Scientist: The target is a putative bacterial pterin-4-alpha-carbinolamine dehydratase: MEEKLQQREIEEALGELPGWNYEGGYIRKEYITKNWKETVFLFNAIASLAEALWHHPDVELGYKRVLVKLQTHEVGGITKRDTELAKEIERLAGLILKR

The starting antibody Fv, numbered sequentially along each chain, is: VH: EVQLVESGAEVKKPGSSVKVSCKASGDTFSYYIISWVRQAPGQGLEWMGGIFPWMGIANYAQKFQGRVTITADESTSTAYMELSSLRSEDTAVYYCARKPLGPGLDLALAYAMDVWGQGTTVTVSS VL: QSALTQPASVSGSLGQSVTISCTGSSSNIGIGKYVSWYQQHPGKAPNLMIYDTNRASGVSNRFSGSKSGNTASLTISGLQAEDEADYYCSSSPLLGDMVFGGGTKLTVL

Here is the predicted structure of the unmutated complex.
Amino acid sequence: MEEKLQQREIEEALGELPGWNYEGGYIRKEYITKNWKETVFLFNAIASLAEALWHHPDVELGYKRVLVKLQTHEVGGITKRDTELAKEIERLAGLILKR
Amino acid sequence: EVQLVESGAEVKKPGSSVKVSCKASGDTFSYYIISWVRQAPGQGLEWMGGIFPWMGIANYAQKFQGRVTITADESTSTAYMELSSLRSEDTAVYYCARKPLGPGLDLALAYAMDVWGQGTTVTVSS
Amino acid sequence: QSALTQPASVSGSLGQSVTISCTGSSSNIGIGKYVSWYQQHPGKAPNLMIYDTNRASGVSNRFSGSKSGNTASLTISGLQAEDEADYYCSSSPLLGDMVFGGGTKLTVL
């Protein structure tokens, strides 16, 4: 069972995650895309990472946006699983959105 | 139980291309991260790129950008690395390796390459 | 050049202990990062020995990994002739630029 992170640990992780914030029991970020094709591609990439790490976010899709929300339900908070997946999402989104 | 079997050794001329295959045994190929690492004679390990087969998402080391293409065929559980415009400096052993993924896995293990292919020797000579 | 620094060689006598260092930065070895260690015998593929500070499946308890600050260390106790090999540390994101140390040749005297 992954241990729940303390506030200080969450803040340290967010220091490495530009545009991510801790709100409503989640760490979260909204990605803005240039069109629907990019939105779908980004979502599918996030879904692939989630399956790879066996840790699944809540995701909301709009026409040109993807909102990603992460928490570990079984401990009612944020764990290393959340922050590690967020780091991987941020790296991949950087590659996808820069093109 | 998982094994990665690479294609056989190749002798190539400068300016040509080589395509090395890496066939995985087992049942979860789509979820592996397959990395390609080469080793020139007497040298250390050098990462070339990797692929997440489920989505076909590949990433390449800057040094090889434009010359390397990494692909995957889920139906045959096979990854491929193609290196073009070969030079004598590309003479090396080319390894494929996987990062294991799945439920119950220690998080740190997902970042390690726990299974390696046997290596494919590519010799580039006139 | 490698962003992870290892000594080019280390040696030790049969039955003794040796430690191989791997020094980097907070961005590749620091808190929240994972370092792995690989053993490579001549003519063979690398073999995973340590992931973070854990032994890989089937690896002898003579091998241990540790990390302090920006330095990871592989310690091999009770040296045996078969331990003579090259050892590499690595750090990487899940999919992205993987970094290997330059490698350390271990000689067993």

Colleague: Every structure and binding outcome here is predicted rather than measured.

Scientist: What does H:W54L/H:N59V do in the heavy chain's CDR-H2?

Colleague: The starting parent has no reliable placement on the target, so neither old residue has assignable contacts. The design performs about the same in silico. Its placement is also uncertain, and the parent stays.

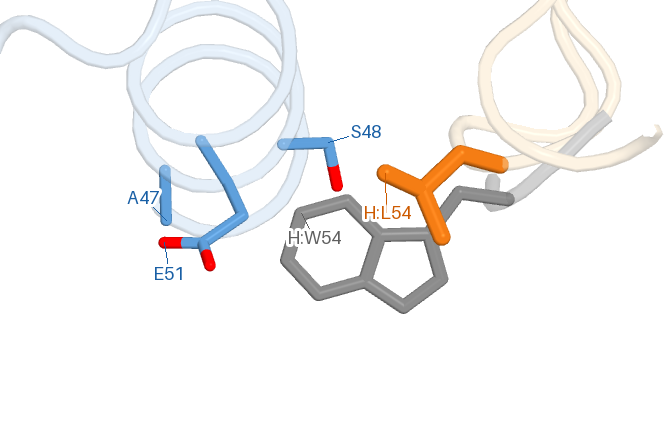
H:W54L, with the old side chain gray, the new one orange, and target Ala47, Ser48 and Glu51 blue. Throughout, dashed lines are the polar contacts of just the one model drawn; the text counts only contacts that most of the models share.

Scientist: What about H:P103F/L:D97E, in CDR-H3 and the light chain's CDR-L3?

Colleague: The partners of H:Pro103 and L:Asp97 are unknown. This pair is expected to hurt and is dropped, with no dependable pose to explain why.

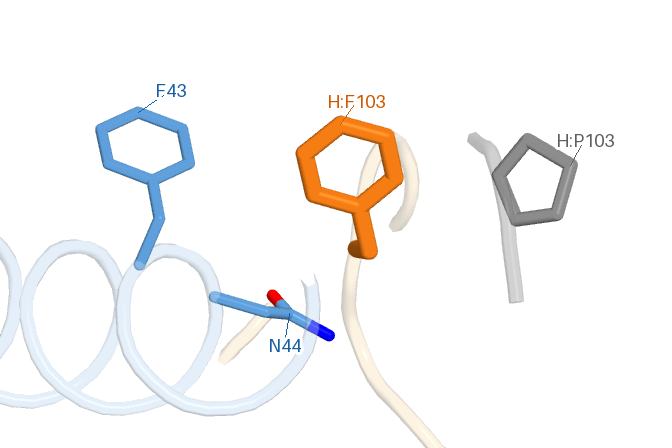
H:P103F near target Phe43 and Asn44, with the parent overlaid on the new pose.

Scientist: And L:Y34D/L:G96R, in CDR-L1 and CDR-L3?

Colleague: Neither L:Tyr34 nor L:Gly96 can be located against the target. The design underperforms in silico. It introduces charges, but where they land is unresolved.

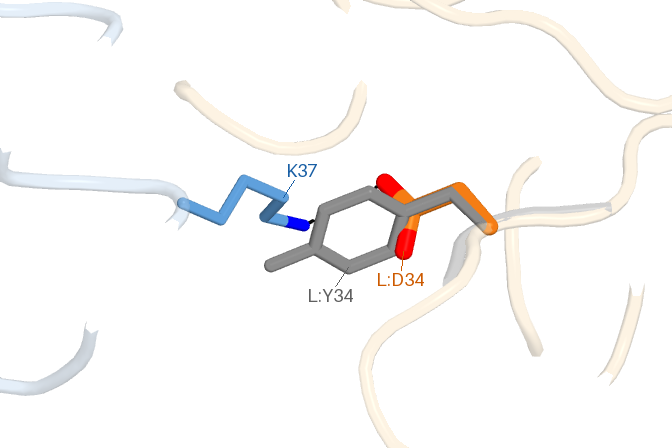
L:Y34D near target Lys37, with the parent overlaid on the new pose.

Scientist: How does L:P93E fare alone?

Colleague: L:Pro93, in CDR-L3, has no trustworthy contacts in this parent. Glutamate is expected to hurt, though the uncertain complex offers no reason. The starting sequence remains the parent.

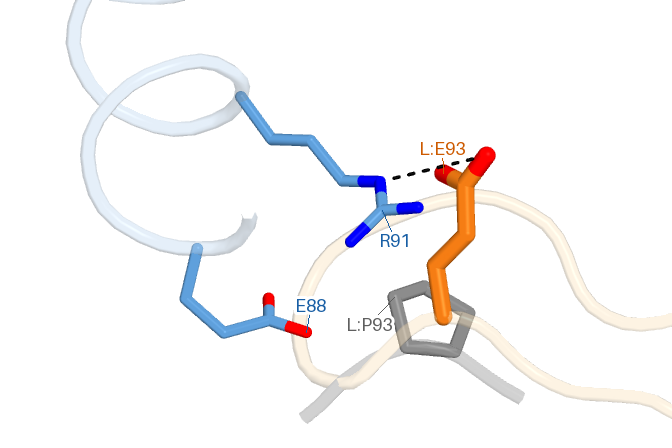
L:P93E with target Glu88 and Arg91.

Scientist: Back in CDR-H2, what comes of H:M55I?

Colleague: What H:Met55 touches is likewise unclear. The design outperforms in silico and becomes the parent. A credible pose emerges, with H:Ile55 against target Ala45 and Leu92. A stiffer, branched side chain may settle more readily on this hydrophobic helical patch.

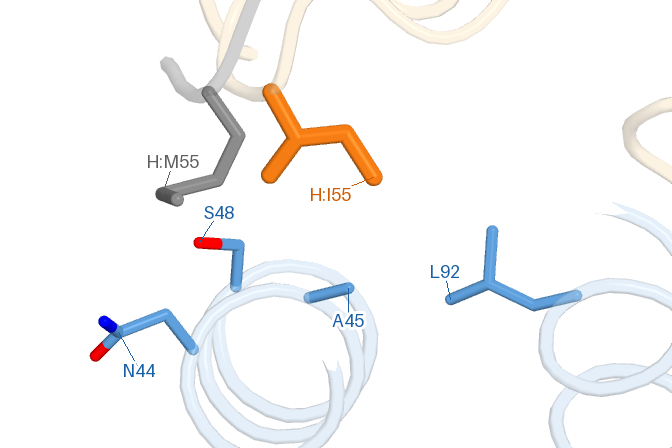
H:M55I with target Asn44, Ala45, Ser48 and Leu92.

Scientist: And next door, H:W54F?

Colleague: H:Trp54 rests on target Ser48 and Glu51. Phenylalanine is expected to hurt, so tryptophan stays. The pose becomes uncertain again, perhaps because the smaller ring lacks the indole's breadth and hydrogen-bond donor.

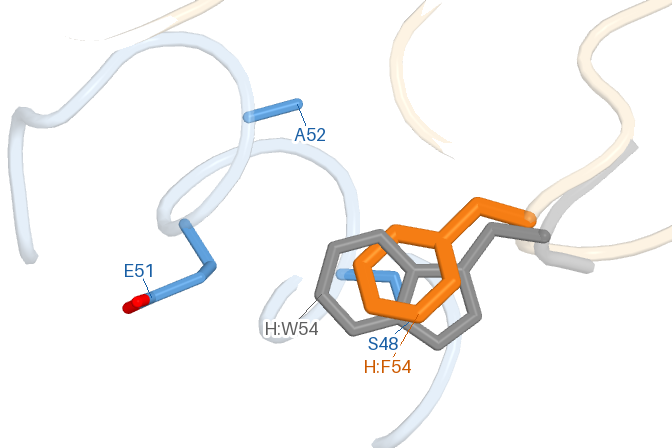
H:W54F with target Ser48, Glu51 and Ala52.

Scientist: What happens with H:A58G/H:L107V?

Colleague: H:Ala58 in CDR-H2 grazes target Leu95, while H:Leu107 in CDR-H3 lies against target Glu84. The design underperforms by a wide margin in silico and loses its defined pose. Glycine may loosen its loop and valine may lack reach, but their effects cannot be separated.

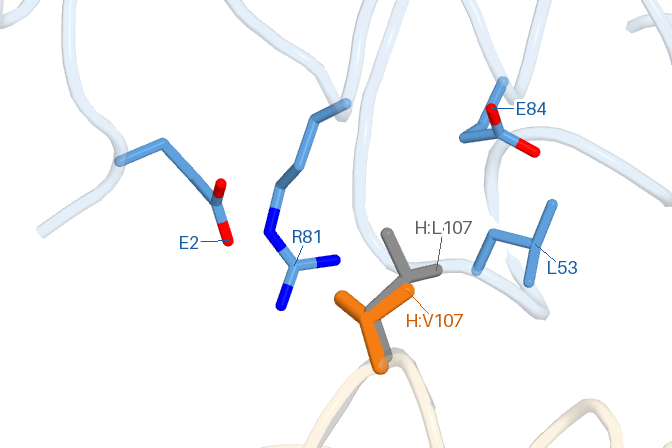
H:L107V overlaid on the parent's pose, with target Glu2, Leu53, Arg81 and Glu84.

Scientist: How about L:G32R/L:P93S?

Colleague: L:Gly32 in CDR-L1 brushes target Glu84 and Lys87, and L:Pro93 leans on target Arg91. The pair is expected to be roughly neutral and is not kept. L:Arg32 finds no lasting partner, while L:Ser93 retains the packing and hydrogen-bonds to Arg91, without net benefit for the design.

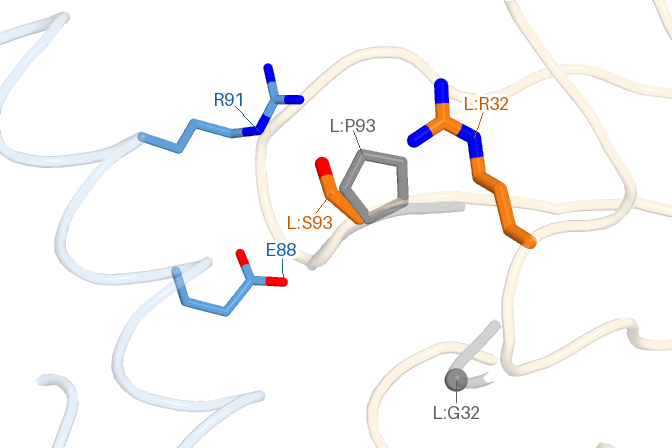
L:G32R/L:P93S with target Glu88 and Arg91, the parent overlaid on the new pose.

Scientist: And H:F29S/L:G32S?

Colleague: H:Phe29 in CDR-H1 makes no consistent target contact, and L:Gly32 still only skims Glu84 and Lys87. Together the mutations are expected to help, and both carry forward. H:Ser29 stays off the target, while L:Ser32 hydrogen-bonds to target Lys87. That small hydroxyl could explain the gain, although an indirect effect of H:Ser29 is possible.

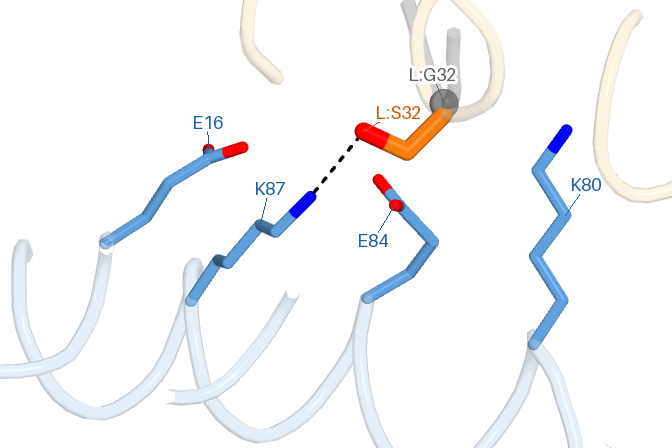
L:G32S with target Glu16, Lys80, Glu84 and Lys87.

Scientist: What does H:A58T/L:K33D do?

Colleague: H:Ala58 just reaches target Leu95. L:Lys33 forms a salt bridge with target Glu16 but sits near the similarly charged Lys87. In silico, the design underperforms. H:Thr58 remains marginal, L:Asp33 pairs with Lys87, and H:Tyr111 gains a hydrogen bond to target Glu84. However, H:Phe52 leaves target Leu49 and H:Ile55 leaves target Leu92. The lost hydrophobic packing may outweigh the polar gains.

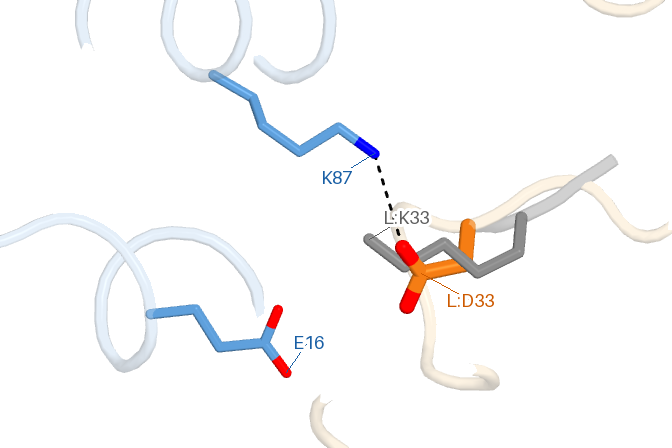
L:K33D with target Glu16 and Lys87.

Scientist: What about H:F52M in CDR-H2?

Colleague: H:Phe52 covers target Ser48, Leu49 and Ala52. Methionine outperforms it in silico, giving a new parent. H:Met52 only lightly meets target Leu49 and Leu92, while H:Trp54 trades packing on target Ser48 and Glu51 for a hydrogen bond to Ser48. A flexible neighbor probably lets the indole reposition.

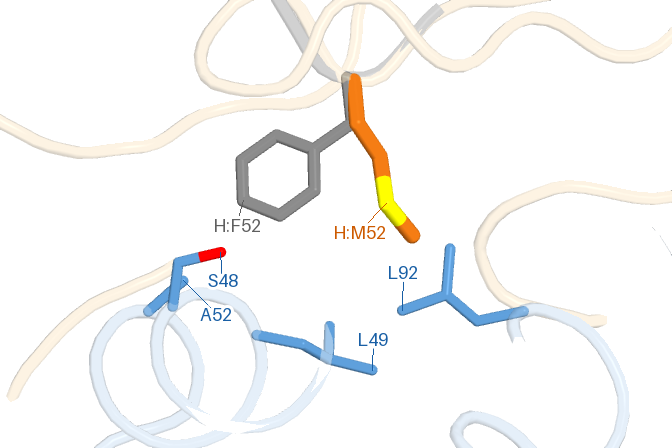
H:F52M with target Ser48, Leu49, Ala52 and Leu92.

Scientist: And H:Y111K in CDR-H3?

Colleague: H:Tyr111 lies against target Glu88 and hydrogen-bonds to it. The mutation is expected to hurt. H:Lys111 forms salt bridges with target Glu84 and Glu88, but H:Tyr31 loses its packing on target Glu51. Charge pairs are costly to desolvate and may not replace a well-seated ring.

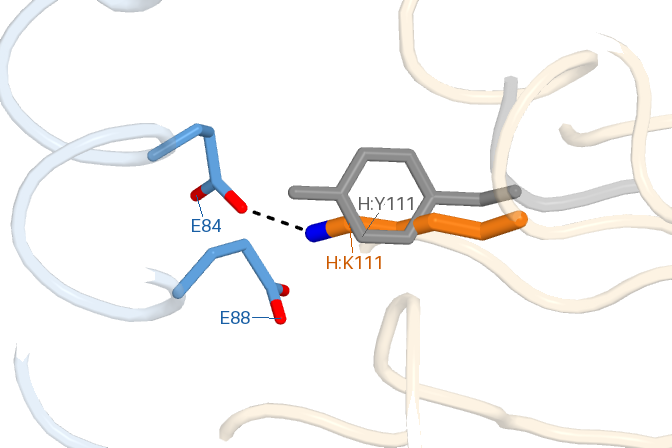
H:Y111K with target Glu84 and Glu88.

Scientist: How does L:L94N fare in CDR-L3?

Colleague: L:Leu94 nestles against target Leu53 and Glu88, with a backbone hydrogen bond to Glu88. Asparagine is expected to hurt greatly. It lies on target Arg91 instead, and L:Leu95 takes over the old contacts. H:Trp54, H:Ile57 and H:Asn59 lose interactions with target Ser48, Phe41 and Leu95, respectively. Removing a hydrophobic anchor seems to shift the loop and disturb CDR-H2 too.

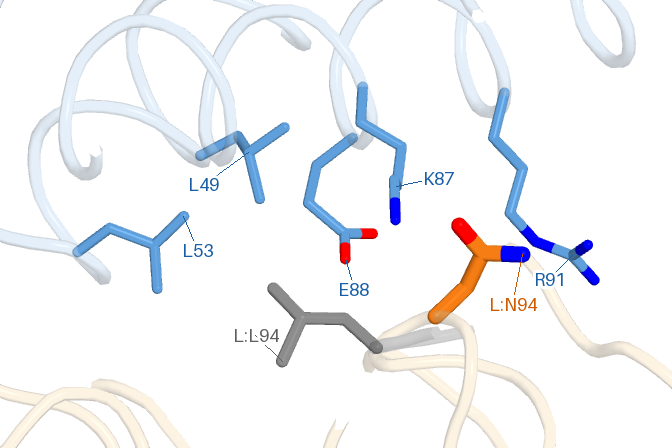
L:L94N with target Leu49, Leu53, Lys87, Glu88 and Arg91.

Scientist: What about H:G104I/L:L94Y?

Colleague: H:Gly104 in CDR-H3 has no regular target partner, and L:Leu94 sits on Leu53 and Glu88 as before. This design underperforms in silico. H:Ile104 remains unengaged, while L:Tyr94 moves onto target Lys87 and Arg91, with L:Leu95 again filling in. L:Pro93 swaps its Arg91 packing for a backbone hydrogen bond to Lys87. The repeated shift suggests leucine fits this spot best, though H:Ile104 may share the blame.

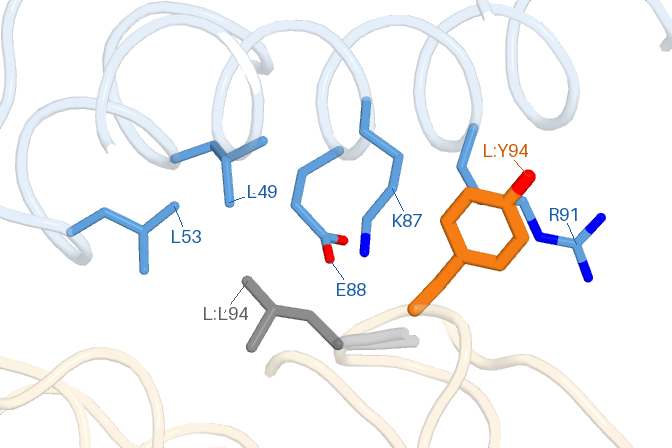
L:L94Y with target Leu49, Leu53, Lys87, Glu88 and Arg91.

Scientist: And H:L105I/L:Y34F?

Colleague: H:Leu105 in CDR-H3 makes a backbone hydrogen bond to target Arg81, and L:Tyr34 rests on target Lys80. The design comes out about level in silico, so the parent stands. H:Ile105 merely grazes Arg81, and L:Phe34 keeps the Lys80 packing, which apparently needs no hydroxyl.

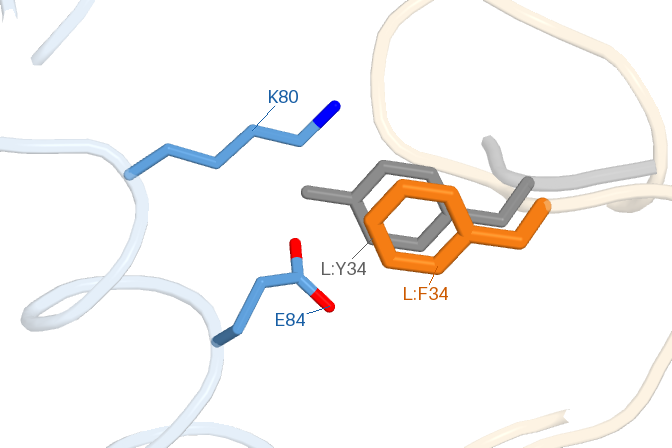
L:Y34F with target Lys80 and Glu84.

Scientist: What comes of H:Y31N in CDR-H1?

Colleague: H:Tyr31 spans target Glu51 and Ala52. Replacing it is expected to hurt. H:Asn31 holds no stable contact, and L:Tyr34 slips off target Lys80. Asparagine is probably too short to cover the helix as the ring does.

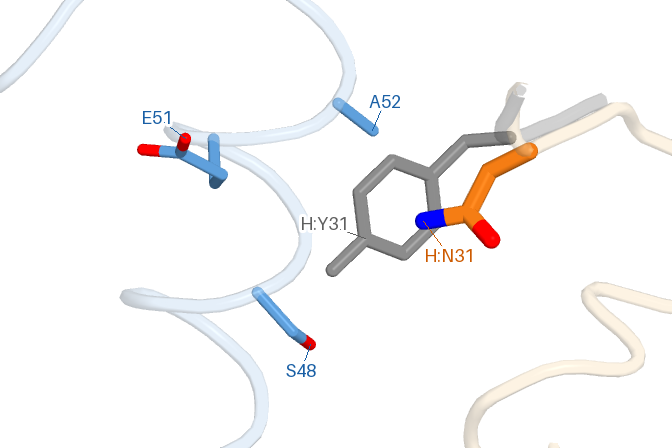
H:Y31N with target Ser48, Glu51 and Ala52.

Scientist: How about H:P103R/H:D106P in CDR-H3?

Colleague: H:Pro103 sits against the target's Trp54, and H:Asp106 brushes target Arg81. The design outperforms in silico and becomes the parent. The new residues keep those same contacts, and L:Tyr34 loses its Lys80 packing, so contacts do not explain the gain. Proline might steady the loop, but neither mutation is tested alone.

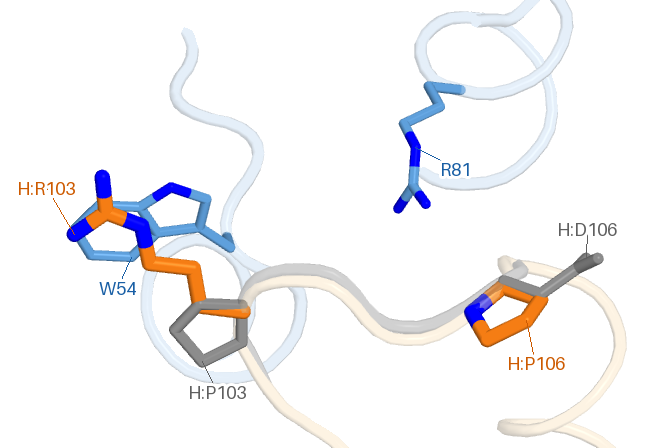
H:P103R/H:D106P with target Trp54 and Arg81.

Scientist: And H:L107F?

Colleague: H:Leu107 fits against target Lys80, Arg81 and Glu84. Phenylalanine underperforms in silico and is not kept. The ring contacts target Leu53 and Arg81, and H:Leu101 and L:Tyr34 gain packing, but H:Leu105 loses its backbone hydrogen bond to Arg81. The extra bulk may displace the loop.

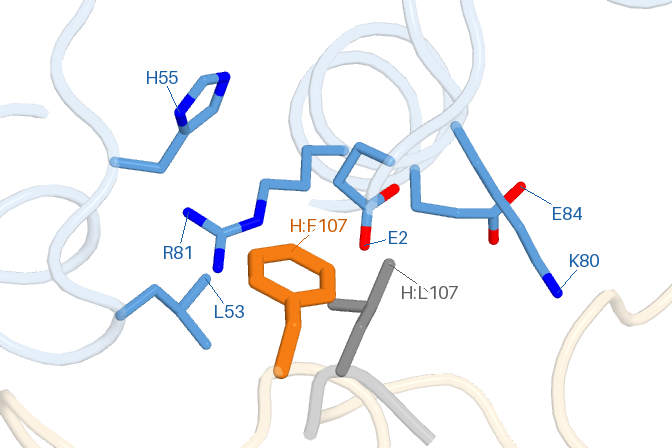
H:L107F with target Glu2, Leu53, His55, Lys80, Arg81 and Glu84.

Scientist: Which design is best overall?

Colleague: The one carrying H:F29S/H:F52M/H:M55I/H:P103R/H:D106P/L:G32S. It far outperforms the start in silico and has a confidently predicted interface: VH: EVQLVESGAEVKKPGSSVKVSCKASGDTSSYYIISWVRQAPGQGLEWMGGIMPWIGIANYAQKFQGRVTITADESTSTAYMELSSLRSEDTAVYYCARKPLGRGLPLALAYAMDVWGQGTTVTVSS VL: QSALTQPASVSGSLGQSVTISCTGSSSNIGISKYVSWYQQHPGKAPNLMIYDTNRASGVSNRFSGSKSGNTASLTISGLQAEDEADYYCSSSPLLGDMVFGGGTKLTVL

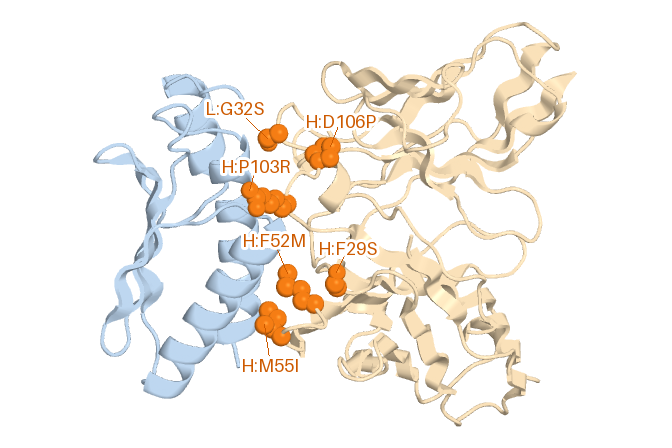
The final complex, with the target pale blue, the binder pale orange and the mutated side chains as orange spheres.

Scientist: So what does this target want from a binder?

Colleague: The predictions favor hydrophobic cover for its helices: branched H:Ile55 on target Ala45, and H:Ile57 on Phe41, Leu92, Leu95 and Ile96. Aromatics suit the surfaces with polar groups, with H:Tyr31 on target Glu51 and Ala52, H:Tyr111 bonding to Glu88, and H:Trp54 bonding to Ser48 beside flexible H:Met52. Leucine is preferred at L:94, against target Leu53 and Glu88, and at H:107, against Lys80, Arg81 and Glu84.

Around these, L:Ser32 and L:Lys33 pair with target Lys87 and Glu16, while the CDR-H3 backbone bonds to target Ala52 and Arg81. The predictions disfavor shrinking those aromatics, resizing those leucines, or trading established packing for new salt bridges.